Side-chain swaps in a minibinder against SecB

The target is the protein-export protein SecB from Rhodospirillales: MPSLGGGPTTPEPVLPPLVLSTQYVRDLSFRVPGAPGVYAMQPLQPHVTVQLDVQARQAQENHPVFEVALLIKCSATTHRPAEGQEPPQTAFLLELAYCGIFTLQNVMQAAVEPLLLAECPRLLFPFARSVLADITREAGFPPVMLQPIDFVAMLQTRKLAQGTTAPAPDSQPEQDTGAAAPS

The starting binder is: MSFEDFEDFEGLDEEEERRKEELHAEYMRRFAEAAERIGDDPSPEAPARYARIYVELYQEERREFREWLARRR

All structures and effects here come from comparing computed models, not from measurement.

The first variant combines the binder swaps Glu10Val and Gly39Lys, both in loops, with Arg62Gly in helix 2. The starting binder has no reliable placement on SecB, so its contacts are unknown. Together the swaps are predicted to weaken binding. The variant cannot be placed either, and the start remains the parent sequence, the best design so far.

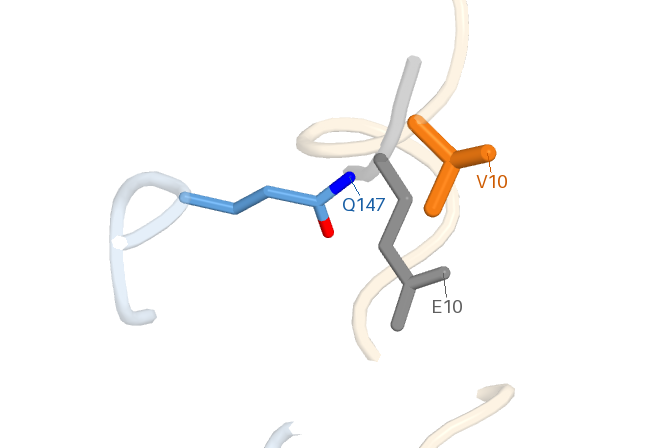
Glu10Val near target Gln147, with the old binder overlaid on the new pose, the old side chain gray, the new one orange and target residues blue. Here and below, any dashes link polar atoms that lie close in one sampled model; the text follows the consensus of the predictions, so the two can differ.

Asp8Phe replaces an acid in the binder's N-terminal loop with an aromatic ring. It is predicted to destabilize the complex. The pose is still uncertain and offers no explanation.

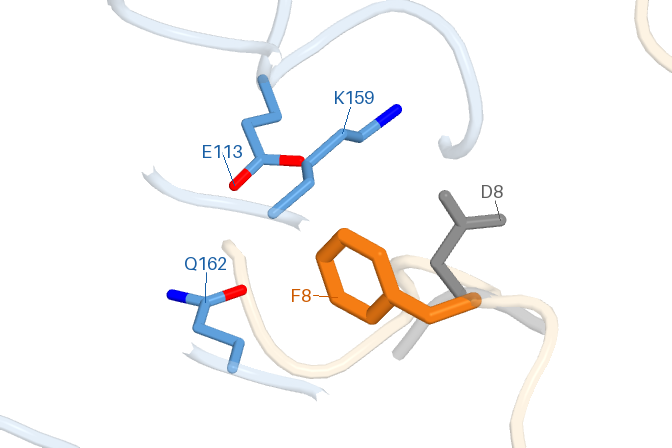
Asp8Phe with target Glu113, Lys159 and Gln162, the old binder overlaid on the new pose.

Glu7Leu changes the neighboring loop residue, also without known partners. Predicted binding strengthens, and this variant becomes the parent sequence. The binder now has a defined pose, with Leu7 against target Gln147. Removing a charge from this acidic loop may help it settle.

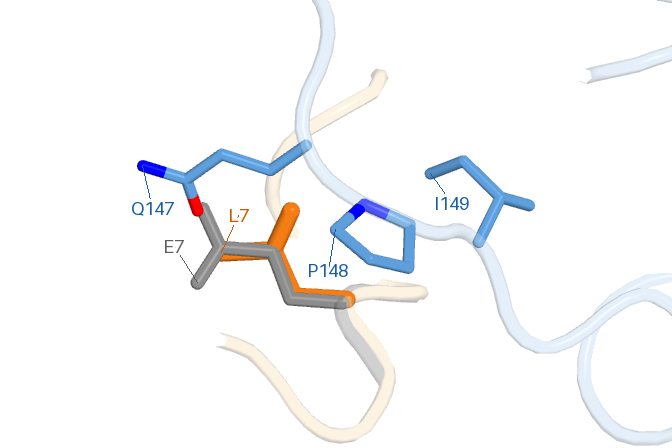
Glu7Leu with target Gln147, Pro148 and Ile149.

The next variant joins Met28Phe and Arg30Lys in helix 1 with Tyr58His in helix 2. Met28 rests on target Glu119, Arg30 has no consistent partner, and Tyr58 lies against target Asp150 and Val152, hydrogen bonding to the former. The set is predicted to stabilize the complex and is carried forward. His58 preserves the tyrosine's contacts, Lys30 stays unengaged, and Phe28 also reaches target Pro17 and Leu115. Binder Phe31 leaves Leu115, while binder Tyr54 gains a hydrogen bond to target Glu119. Broader nonpolar packing may contribute, but no single swap can be credited.

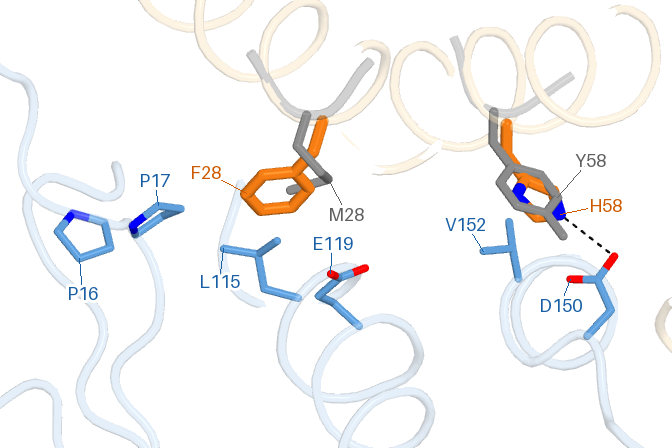
Met28Phe and Tyr58His with target Pro17, Leu115, Glu119, Asp150 and Val152.

Asp8Asn neutralizes a binder residue that now lies along target Pro148, Ile149 and Asp150, sharing a backbone hydrogen bond with Pro148. The swap is predicted to weaken binding greatly, and the binder no longer finds a reliable position. The contacts do not explain this, since asparagine could make the same backbone bond.

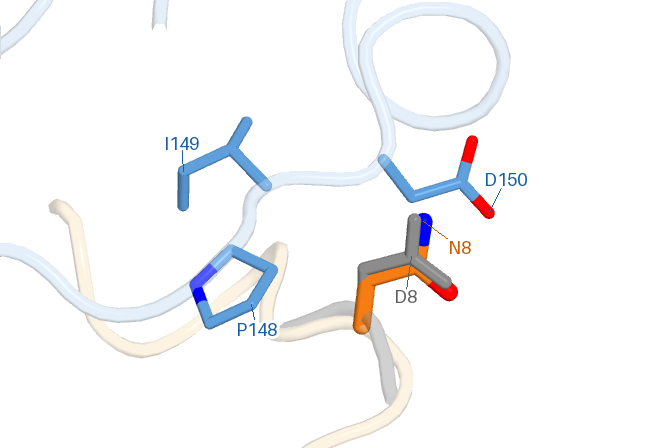
Asp8Asn with target Pro148, Ile149 and Asp150.

His58Glu puts an acid where the binder's ring hydrogen bonds to target Asp150 and touches Val152. Marked destabilization is predicted. Glu58 keeps only the Val152 contact, and binder Glu10 loses its packing against target Pro148. Repulsion between the new carboxylate and Asp150 is a likely cause.

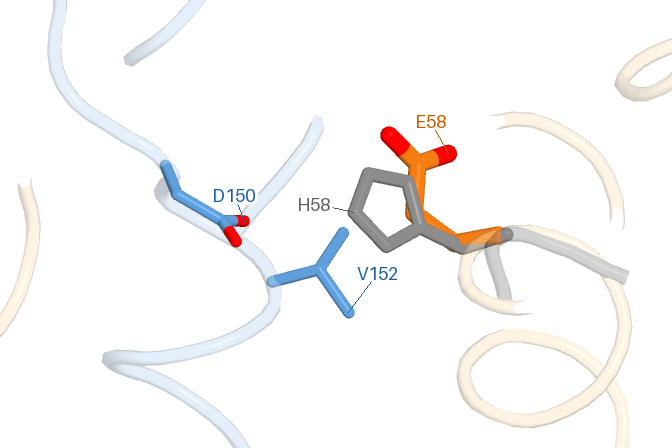
His58Glu with target Asp150 and Val152.

Ala51Leu enlarges a helix 2 residue that only grazes target Pro114. This swap is predicted to strengthen binding and joins the parent sequence. In a shifted pose, Leu51 meets target Leu155 and Lys159, and binder Phe3 gains target Phe125. The longer side chain probably spans a gap between helices that alanine leaves open.

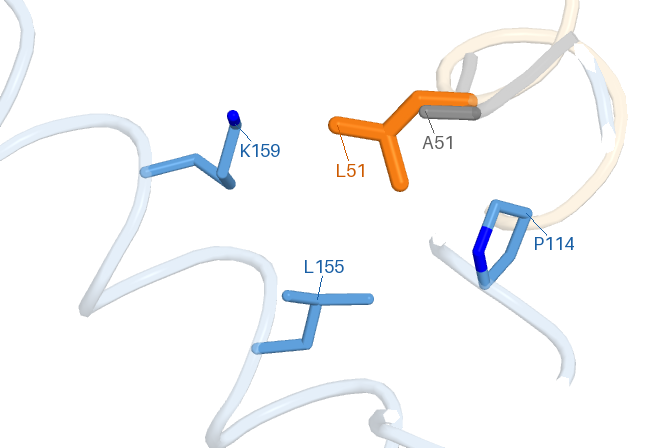
Ala51Leu with target Pro114, Leu155 and Lys159.

Asp8Pro returns to the binder residue whose backbone pairs with target Pro148. The complex is predicted to be strongly destabilized, and no dependable pose remains. Proline lacks an amide hydrogen and constrains the chain, but the asparagine result suggests that the aspartate side chain itself also matters.

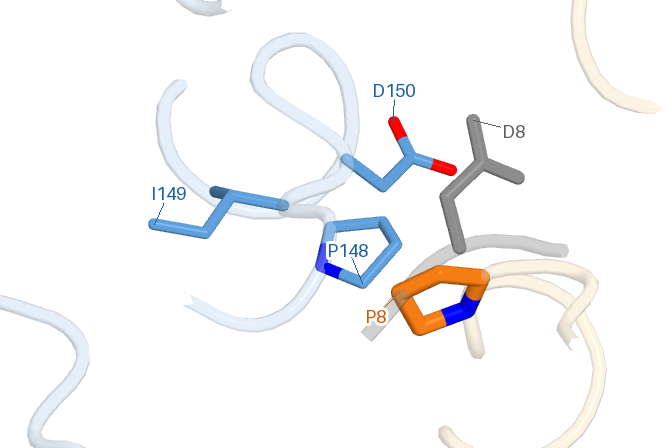
Asp8Pro with target Pro148, Ile149 and Asp150.

Phe3Leu trims a loop residue nestled among target Val50, Leu52, Phe125, Leu146, Gln147 and Ile149. Predicted binding is essentially unchanged, and the parent sequence keeps Phe3. The pose shifts, with Leu3 retaining Val50, Leu52 and Ile149 while binder Phe6 loses Ile149. A smaller hydrophobic group apparently suffices in this pocket.

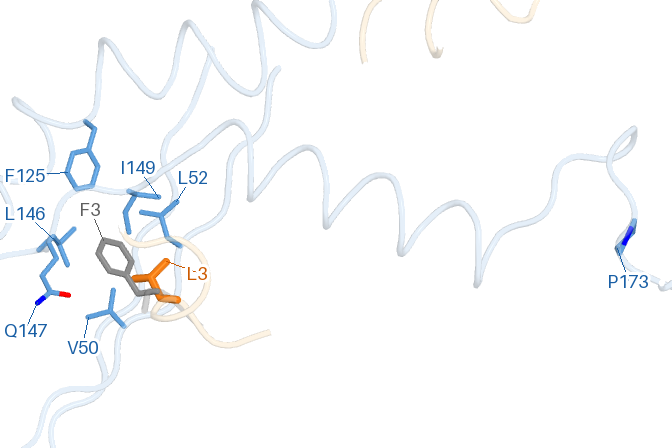
Phe3Leu with target Val50, Leu52, Phe125, Leu146, Gln147 and Ile149.

Arg62Gln replaces the helix 2 residue that forms a salt bridge with target Asp150. The predicted stability of the complex hardly moves, and Arg62 stays. Glutamine hydrogen bonds to the same aspartate, suggesting that a neutral donor can stand in for the positive charge.

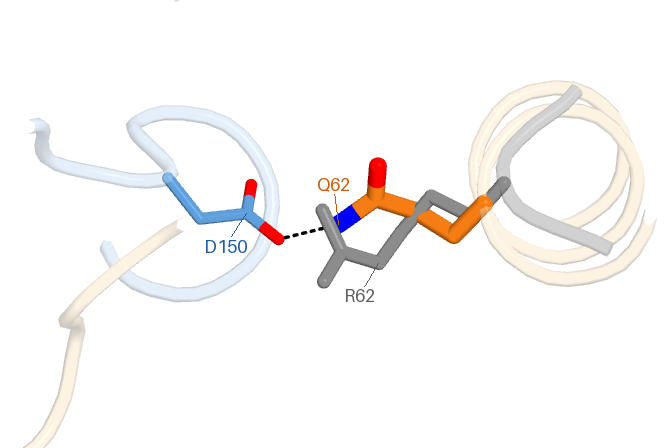
Arg62Gln with target Asp150.

In helix 1, His24Tyr alters a residue that hydrogen bonds to target Glu119 and Arg122. It is predicted to weaken binding sharply. Tyr24 touches both but bonds only to Glu119. Binder Phe28 and Tyr54 lose their respective packing and hydrogen bond with that glutamate, and binder Pro47 parts from target Ala110. The bulkier ring may displace its neighbors.

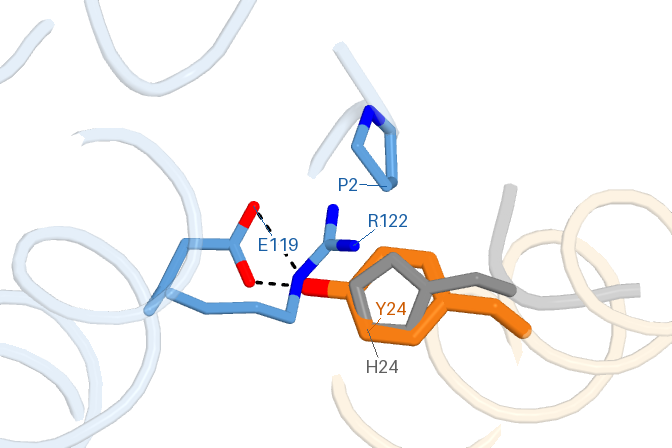
His24Tyr with target Glu119 and Arg122.

Phe6Asp exchanges a loop residue that covers target Ile149, Ala153, Met154 and Thr157 and pairs with the backbone of Asp150. The swap is predicted to destabilize the complex. Only the backbone bond survives, the pose moves, and binder Phe3 loses target Val50, Leu52 and Phe125. A short, charged side chain seems ill suited to this largely nonpolar patch.

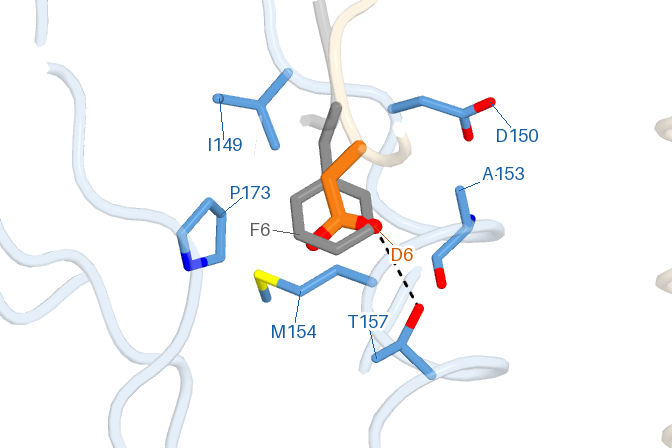
Phe6Asp with target Ile149, Asp150, Ala153, Met154 and Thr157.

Pro47Lys changes a helix 2 residue in contact with target Ala110. The models predict a more stable complex, and the swap enters the parent sequence. Lys47 still touches Ala110, while binder Ala35 and Asp40 now reach target Met108, and Asp40 hydrogen bonds to the backbone of target Gln109. The benefit looks indirect, perhaps because replacing proline lets the nearby loop approach SecB.

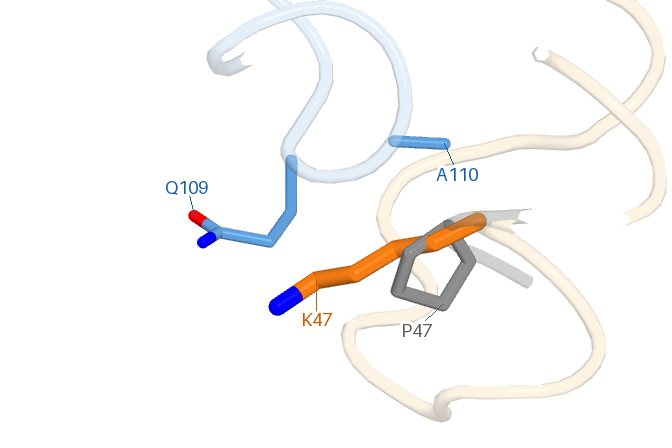
Pro47Lys with target Gln109 and Ala110.

Another variant combines Leu7Glu, Phe28Met and His58Trp. On the target, Leu7 touches Gln147, Phe28 spans Pro17, Leu115 and Glu119, and His58 engages Asp150 and Val152. Binding is predicted to stay about the same, so the parent sequence stands. Trp58 keeps the histidine's contacts, Met28 holds only Glu119, and Glu7 merely brushes the surface. Binder Glu36 gains target Met108, but binder Met1 and Phe3 lose backbone bonds to SecB, and binder Tyr54 leaves target Ala118. Gains and losses may cancel.

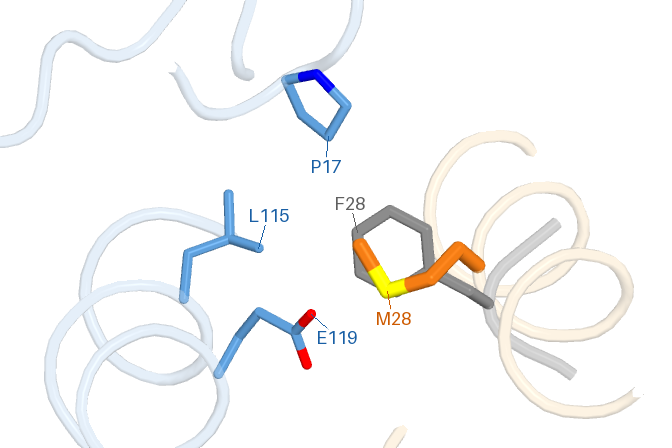
Phe28Met with target Pro17, Leu115 and Glu119.

Tyr50Lys replaces a helix 2 ring lying across target Ala110, Ala111 and Pro114. Much weaker binding is predicted. Lys50 retains only Ala110, and the pose shifts. Although binder Phe31 gains target Ala111, binder Ala35 and Asp40 lose their hold on the target's Met108 and Gln109. A flexible, charged chain probably cannot cover this nonpolar surface as the ring does.

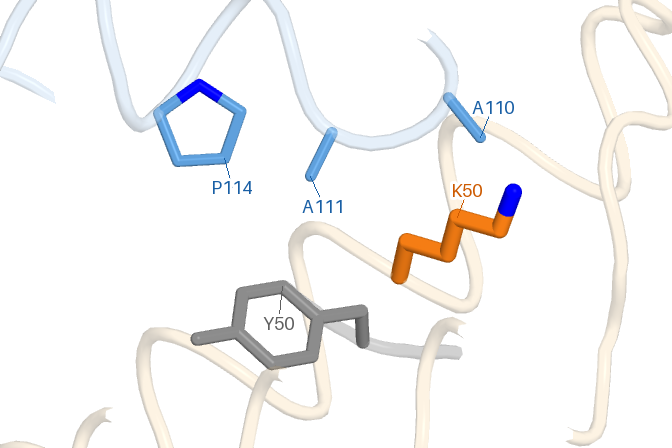
Tyr50Lys with target Ala110, Ala111 and Pro114.

The best design overall carries Glu7Leu, Met28Phe, Arg30Lys, Pro47Lys, Ala51Leu and Tyr58His, and is predicted to bind far more strongly than the start: MSFEDFLDFEGLDEEEERRKEELHAEYFRKFAEAAERIGDDPSPEAKARYLRIYVELHQEERREFREWLARRR

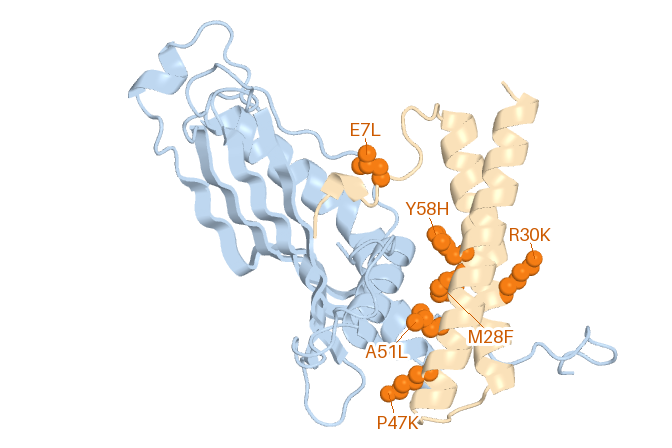
The final complex, with SecB pale blue, the binder pale orange and side chains that differ from the start as orange spheres.

The predictions favor a binder whose N-terminal loop pairs with the target backbone and supplies hydrophobic anchors: phenylalanine or leucine at position 3 and phenylalanine at 6. Leucine at 7 helps establish the pose, though glutamate is tolerated there alongside other swaps. Aspartate is preferred at 8 over every replacement tried.

On the binder's helices, the models favor Tyr50 and Leu51 against nonpolar target surfaces, lysine over proline at 47, and a compact histidine at 24 beside target Glu119 and Arg122. Target Asp150 is best matched by a hydrogen-bonding ring at binder position 58 and a donor, charged or neutral, at 62. The predictions argue against acids at 6 or 58, lysine at 50 and tyrosine at 24.